Interviewer: The target is a bacterial aminotransferase class I/classII large domain-containing protein.

Target sequence: MVAEFHARRDLVVDGLNAIPGFRCLRPEGAFYVFPNVSGTGLSGPEVTDRLLHDGGVSVLAGTAFGKTGLHHLRISYANSQENLRHALARIAEVVEHLAELAPVRE

Starting binder sequence: PEPIFAPLGGGYGSNSKKLEQEDIDPKELDITVDALVDQLSRSKYVNSPNTQNYLRSLTRLAIRNRRYDKALKAARLIR

Predicted structure:
Amino acid sequence: MVAEFHARRDLVVDGLNAIPGFRCLRPEGAFYVFPNVSGTGLSGPEVTDRLLHDGGVSVLAGTAFGKTGLHHLRISYANSQENLRHALARIAEVVEHLAELAPVRE
Amino acid sequence: PEPIFAPLGGGYGSNSKKLEQEDIDPKELDITVDALVDQLSRSKYVNSPNTQNYLRSLTRLAIRNRRYDKALKAARLIR
């Protein structure tokens, strides 16, 4: 049944759109999304690096898939909903720390 | 802390049948393998259990798609 993959898709799309600086379009037919992360003030590669090293979440920078992906990530949602929730929480934590640090340069 | 990985493309296990009906672009597969191997080879997490499982999944994906040179690259990081 395809219903479980739709639930995972909805979980990921909704979760990413709740993160400040992320904008994620709902995909069709694939098991991944390409969120735009330009609202974080960082490029896709920079966000990718921070997610792995600060949050322990491995995703791909959109630049691996073409020049139009400079400000995007590729995130697969072909995982259990539990793992997706954990990954989303880690991403949100990393991004919130970036936003809190960026305004404070004292 | 142990890294959490988004899974490789297509669902795998009992849920992979939908992806098997949609061919994966060989260029996209190659790019994915190259990017992940490069990222993980430089990571302090390369030897963690989650990373090692992810590398095994990546290797199997490349083998399923007959990308044997890419499978070998990923497999060299497996302990």

Designer: Every structure and binding outcome here is a computed prediction, with no measurement behind it.

Interviewer: The first design is E28F, in the binder's second helix. The starting binder has no reliable pose, so E28 has no known contacts. Would this swap improve our hit?

Designer: No, it's predicted to be a lateral change. Trading the charge for an aromatic ring still leaves the pose uncertain, so we keep the starting sequence.

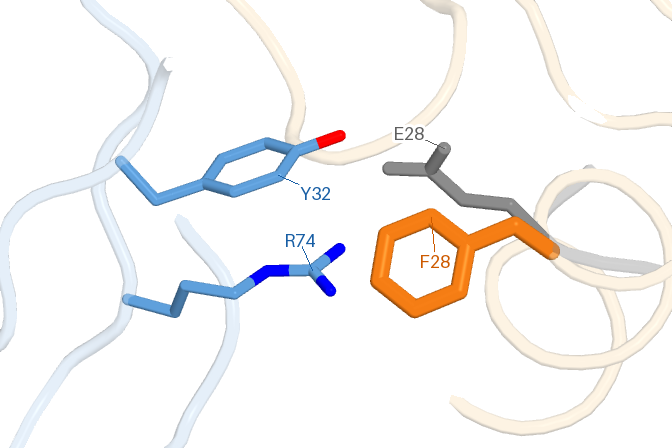
E28F near target Y32 and R74, with the old binder overlaid on the new pose and, as in all close-ups, the old side chain gray, the new one orange and target residues blue. In every panel, a dashed line is a polar contact in that particular model; the discussion ignores those that don't recur across predictions.

Interviewer: A6L lies in the binder's opening loop, where the alanine likewise has no defined partners. Should it go into affinity maturation?

Designer: Yes, it's predicted to boost binding greatly, and it becomes the current lead. L6 rests against target I75 and N79, while its backbone hydrogen-bonds to the backbones of target S58 and S76. The larger hydrophobic side chain probably anchors the loop where those bonds can form.

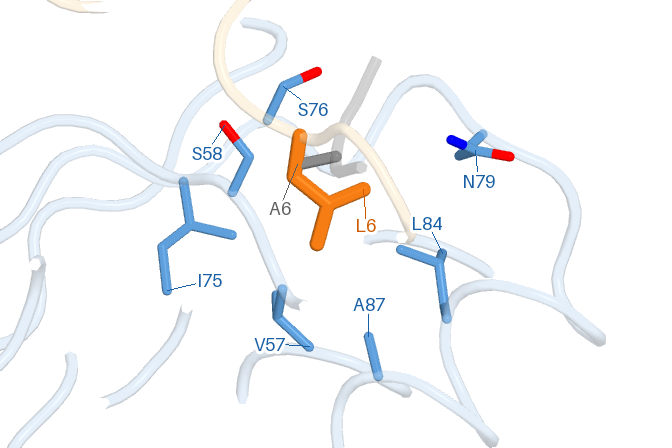
A6L among target S58, I75, S76 and N79.

Interviewer: Binder L8, in the same loop, makes a backbone hydrogen bond to target S76. What's the expected outcome of L8F?

Designer: Likely impaired relative to the current lead. The bond survives and the ring adds contact with target Y32, so the contacts don't explain the loss. Leucine stays.

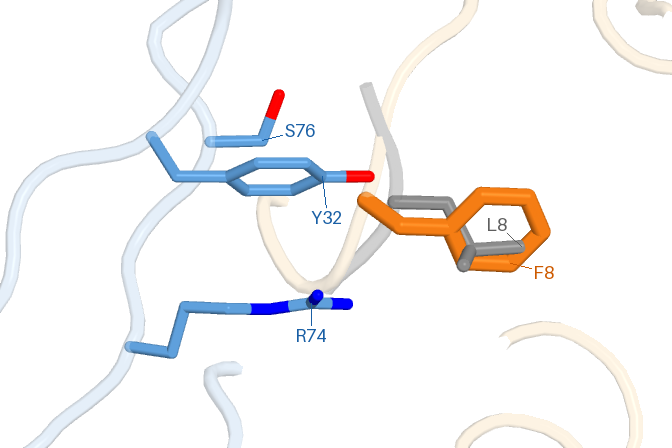
L8F beside target Y32, R74 and S76.

Interviewer: R42N changes an arginine in the binder's second helix that forms a salt bridge with target D49. What does it do to the strength of the complex?

Designer: Nothing notable in the prediction, so we keep arginine. Asparagine loses the bridge and only grazes target H53. That charge pair seems to contribute little, as is common when water competes for both partners.

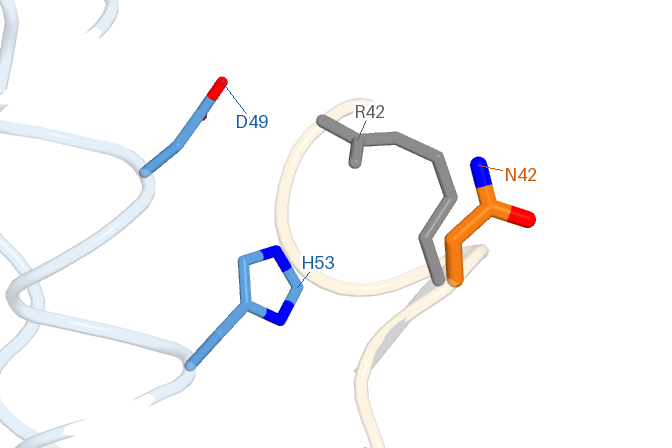
R42N with target D49 and H53.

Interviewer: Next come P1E and L8S together. The binder's terminal proline brushes target R90, and L8 has its backbone bond to target S76. Is binding up, down or flat?

Designer: Down, by prediction, and neither is kept. E1 gains a salt bridge with target R90, S8 retains the backbone bond, and binder P7 picks up target V59. Losing leucine's hydrophobic bulk may outweigh those gains, but the swaps aren't separated.

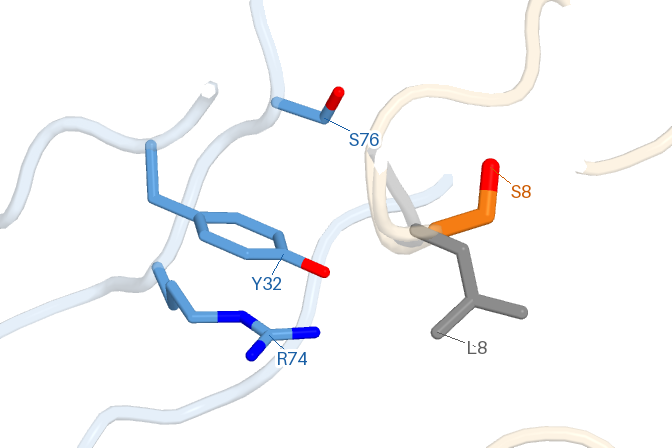
L8S near target Y32, R74 and S76.

Interviewer: L40, in the binder's second helix, makes only light contact with target L52. How would binding shift with L40N?

Designer: It would likely weaken, so L40 remains. Asparagine finds no lasting partner on the target. Leucine may support the binder's own fold, and it generally suits a helix better than asparagine does.

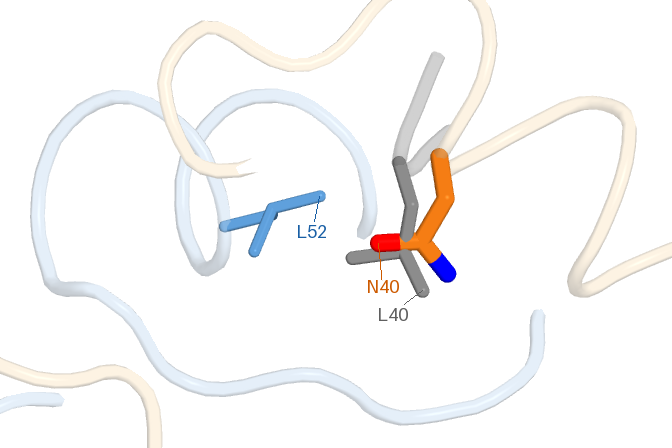
L40N beside target L52.

Interviewer: Binder Y45, in the loop after that helix, lies against target L52 and G56. Would Y45F improve on the current lead?

Designer: No, the prediction is about level, and tyrosine stays. Phenylalanine touches the same residues, which suggests the ring makes the contact and the hydroxyl is dispensable.

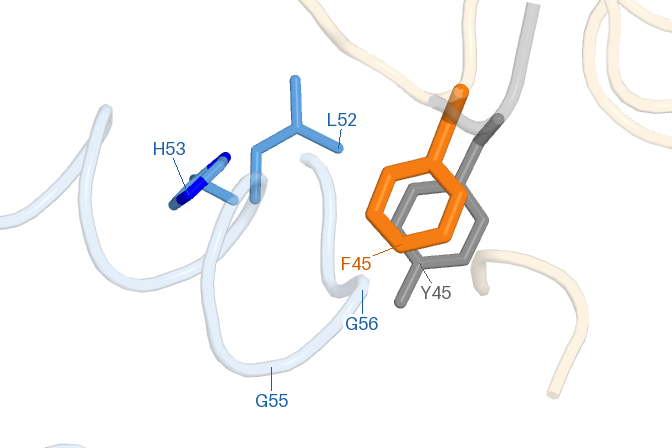
Y45F with target L52, H53, G55 and G56.

Interviewer: L6E replaces the binder leucine that meets target I75 and N79 and pairs its backbone with S58 and S76. Should it go forward for maturation?

Designer: No, it's predicted to undermine binding severely. The pose moves, and E6 merely leans on target S76 without the backbone pairing. Binder P7 loses target L60 and its bond to R74, and binder L8 loses its bond to S76. Burying a charge at a site suited to leucine is probably costly enough to dislodge the loop.

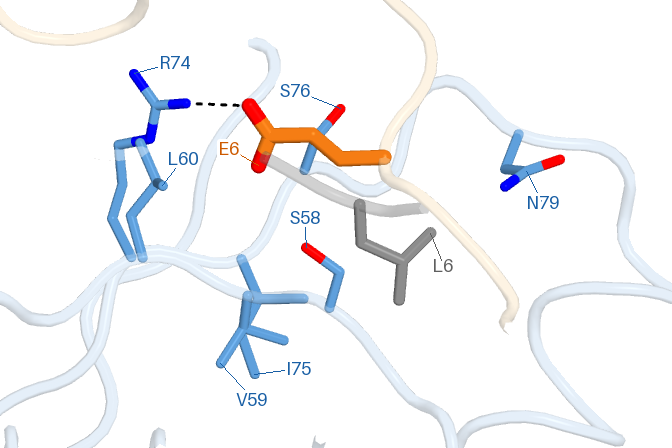
L6E among target S58, L60, R74, I75, S76 and N79.

Interviewer: Binder S43, just past the second helix, skims target L52 and H53. What do you expect from S43E?

Designer: Binding is likely impaired, so we keep serine. Glutamate presses more closely on both residues and hydrogen-bonds to H53. Perhaps that bond can't repay the cost of drawing a charge out of water beside a leucine.

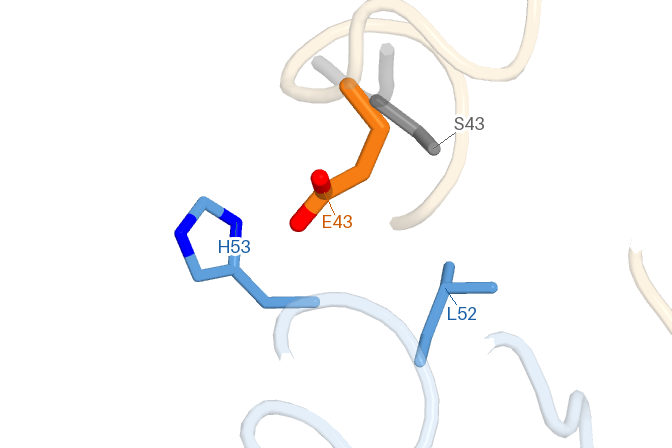
S43E next to target L52 and H53.

Interviewer: E2Y and P7L both alter the binder's opening loop. E2 has a backbone hydrogen bond to target R90, while P7 contacts target L60 and bonds through its backbone to R74. What happens to the strength of the complex?

Designer: Little is predicted to change, and the current lead stands. Y2 lies against target R90 without the bond, while L7 keeps proline's contacts and adds target S58 and V59. Nearby contacts reshuffle, with binder I4 losing target R90 and binder T32 losing target L60. Gains and losses may cancel.

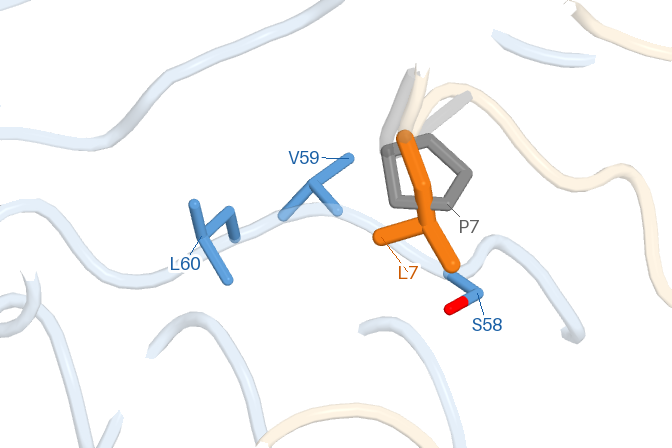
P7L with target S58, V59 and L60.

Interviewer: Now F5Y with R42K. Binder F5 sits against target S58 and makes a backbone bond to N79, and binder R42 bridges to target D49. Up, down or flat?

Designer: Sharply down in the prediction, so both are dropped. Y5 still touches target S58 but loses the N79 bond, K42 loses the bridge, and binder I31 leaves target F65. Since R42N gave up that bridge harmlessly, I suspect the added hydroxyl at position 5, though it isn't tested alone.

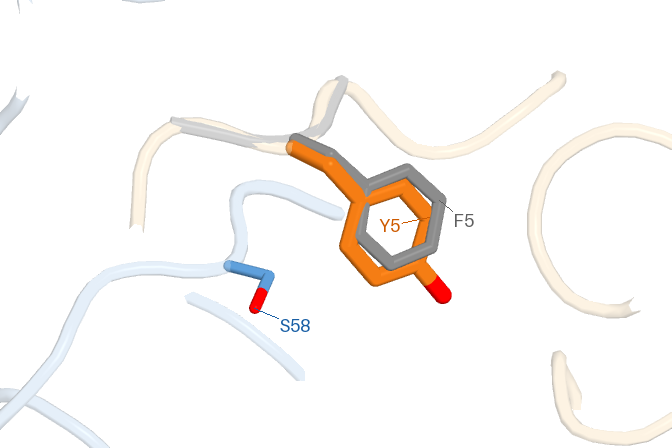
F5Y beside target S58.

Interviewer: Binder I4 pairs its backbone with target G56 and S58 and nestles against H86, A87 and R90 on a target helix. T32, in the binder's second helix, contacts target L60. How would binding shift with I4F plus T32L?

Designer: It would probably weaken, and we take neither. F4 keeps the backbone pairing but trades target H86 for N83. L32 still meets target L60, while binder L6 loses target N79 and gains V57 and V59. Extra bulk at either position could be nudging the loop out of place.

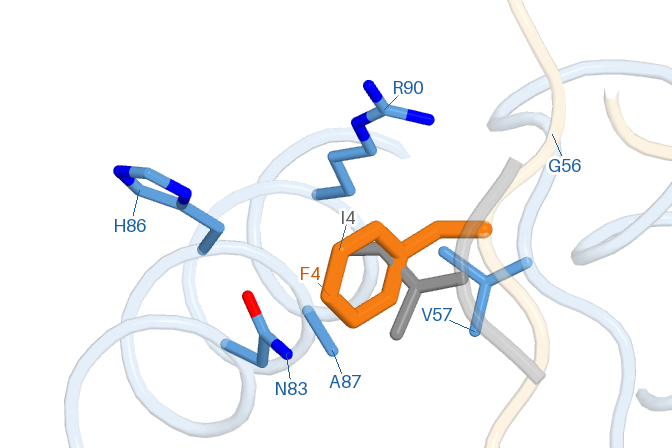
I4F among target G56, N83, H86, A87 and R90.

Interviewer: The next design combines E22L and T32A. Binder E22 is a loop residue with no regular target contact, and T32 rests on target L60. Would this improve our hit?

Designer: Yes, it's a predicted improvement, and both swaps enter the current lead. L22 remains off the interface, and A32 only brushes target L60. Meanwhile binder L6 reaches target L84 and binder P7 reaches target V59. A smaller residue at 32 may let the loop settle closer, although E22L could also help through the binder's fold.

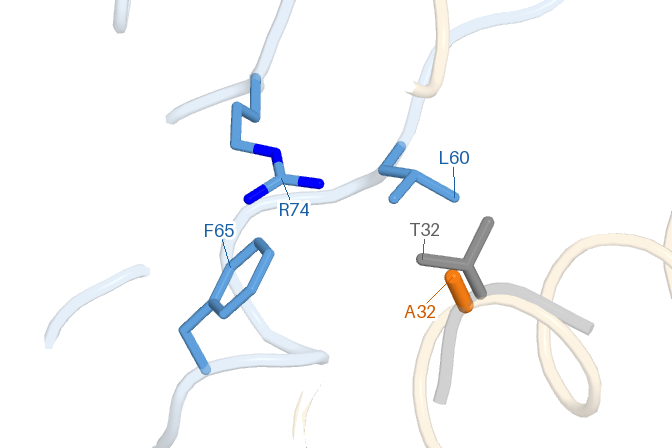
T32A near target L60, F65 and R74.

Interviewer: Consider I4L with S43A. Binder I4 has its backbone pairing and its contacts with target H86, A87 and R90, and S43 now sits against target L52. Do these belong in the maturation round?

Designer: No, together they're predicted to hurt binding. Both new residues keep the old contacts, but binder L6 loses target L84. Different branching at position 4 or the missing hydroxyl at 43 might subtly alter the fit.

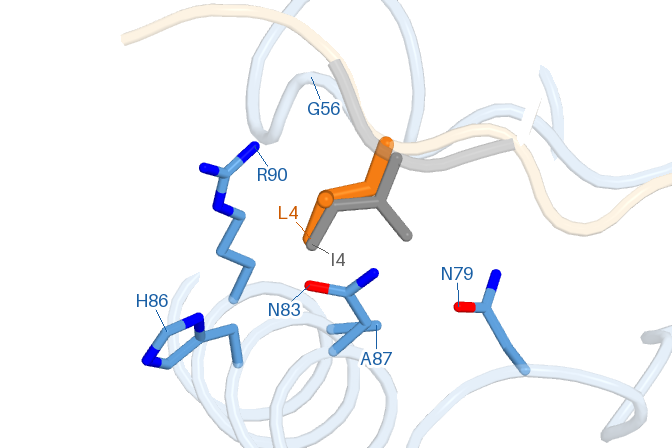
I4L with target G56, H86, A87 and R90.

Interviewer: I78, near the binder's C-terminus, has no persistent contact with the target. What's the expected result of I78L?

Designer: Likely comparable to the current lead, which we retain. Leucine makes no steady contact either, and a conservative swap away from the interface probably has little to disturb.

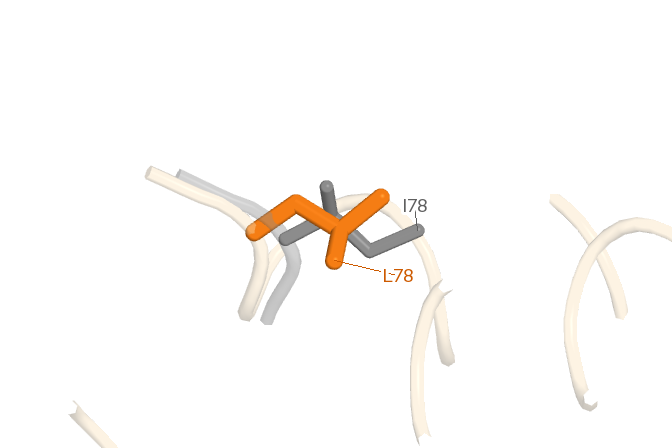
I78L, with no target residue near enough to draw.

Interviewer: I31, in the binder's second helix, touches target A64. What does I31K do to the complex?

Designer: Nothing notable for its predicted strength, so isoleucine stays. K31 lies against target F65 instead, and binder E28 also gains F65. Lysine's hydrocarbon stem can plausibly supply the contact while its charge stays in water.

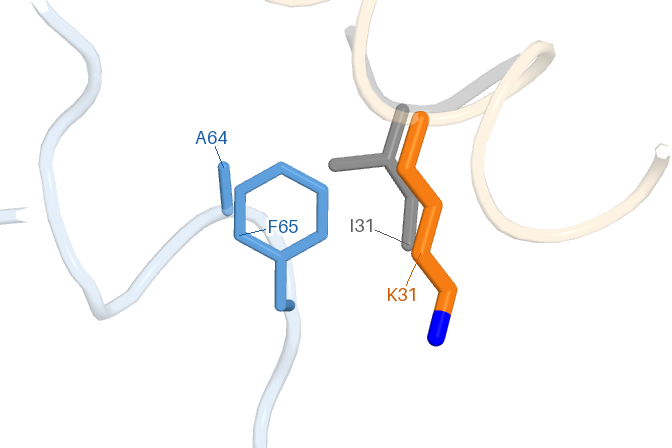
I31K beside target A64 and F65.

Interviewer: Binder A32 just grazes target L60. Is binding up, down or flat after A32M?

Designer: Predicted to be far down, so alanine stays. Methionine makes fuller contact with target L60, but binder L6 loses target L84. This swap comes alone, making it good evidence that space is tight at 32. A long side chain probably props the binder away from the target.

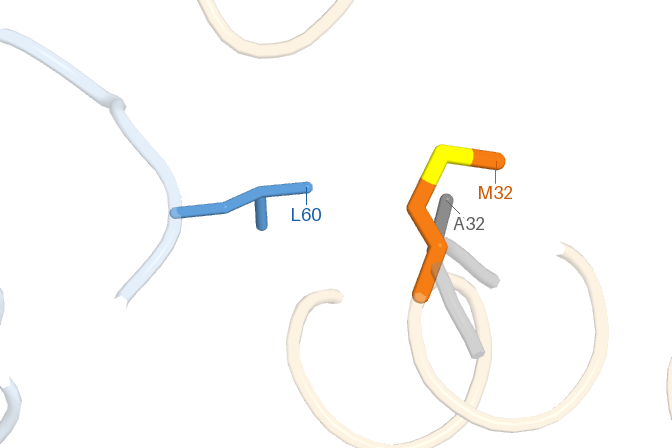
A32M next to target L60.

Interviewer: Binder L36, in the second helix, lies on target L60, and binder S43 on target L52. How would binding respond to L36M plus S43I?

Designer: It would likely weaken a great deal, and both are left out. M36 only skims target S58 and L60, while I43 contacts target L52 and H53. Binder L6 loses target L84, P7 loses V59, and Y45 loses L52. Isoleucine may crowd its neighbor Y45, or methionine may fit L60 poorly, and this design can't tell us which.

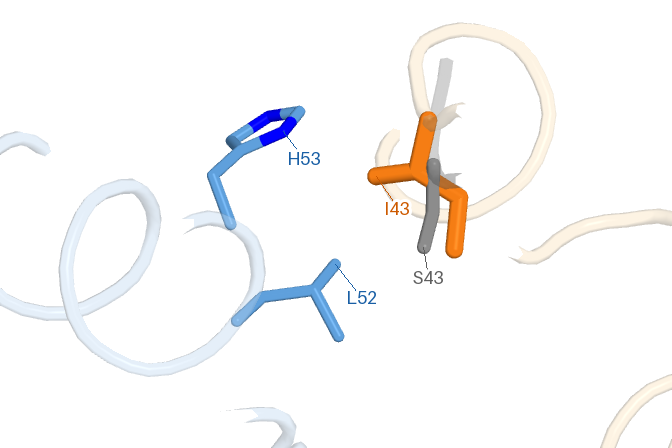
S43I with target L52 and H53.

Interviewer: P1G comes with A32F. Binder P1 lightly touches target R90, as A32 does target L60. Would this variant improve on the current lead?

Designer: No, it's a large predicted setback. G1 has no stable contact. F32 presses on target L60 and binder E28 gains target F65, but binder L6 loses target L84 and P7 loses its bond to target R74. That resembles the crowding inferred for methionine, though glycine's flexibility may contribute.

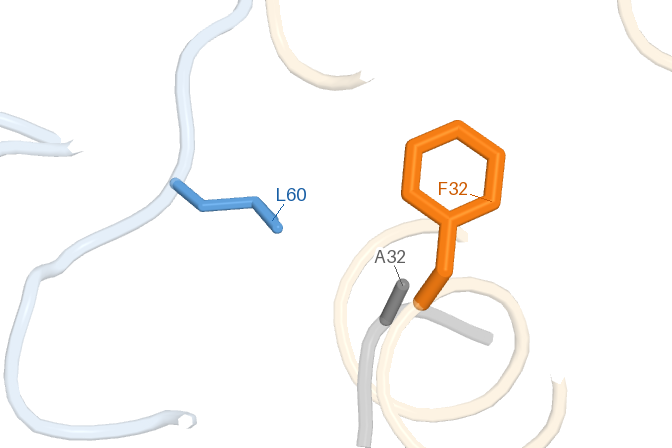
A32F beside target L60.

Interviewer: Which design is best overall?

Designer: The one carrying A6L, E22L and T32A. It has a confidently modelled interface and is predicted to bind far better than the start.

Final binder sequence: PEPIFLPLGGGYGSNSKKLEQLDIDPKELDIAVDALVDQLSRSKYVNSPNTQNYLRSLTRLAIRNRRYDKALKAARLIR

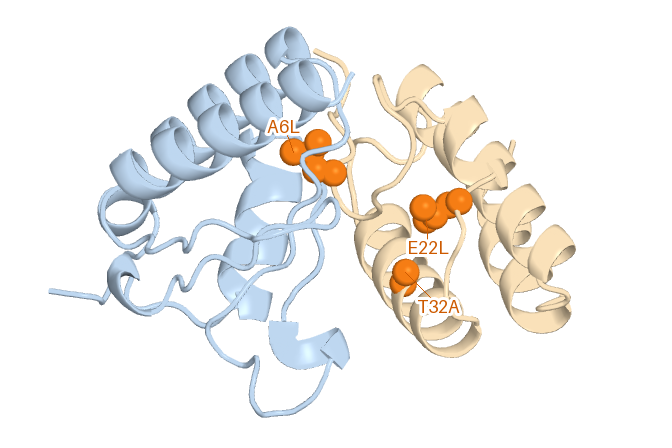
The whole final complex, with the target pale blue, the binder pale orange and side chains that differ from the start as orange spheres.

Interviewer: What does this target want from a binder?

Designer: The predictions favor an extended loop whose backbone pairs with target G56, S58 and S76. Its anchor is leucine at binder position 6, against target I75, N79 and L84, where alanine or glutamate does much worse. Around it, they favor keeping the hydrophobic I4, F5 and L8. Binder Y12 adds contact with target M1, F5 and F31, though it is never varied.

On the second helix, they favor a small residue at 32 and leucine at 36, both facing target L60, along with leucine at 40. Binder Q39, also unvaried, hydrogen-bonds to target S58 and V59. Near target L52, serine at 43 is the safest choice, and either aromatic tried at 45 serves. Positions 31 and 78 tolerate the swaps tried, and the salt bridge from 42 appears optional.

Above all, the predictions argue against charge at 6 and bulk at 32, and against trusting an added contact that comes at the expense of the loop's fit.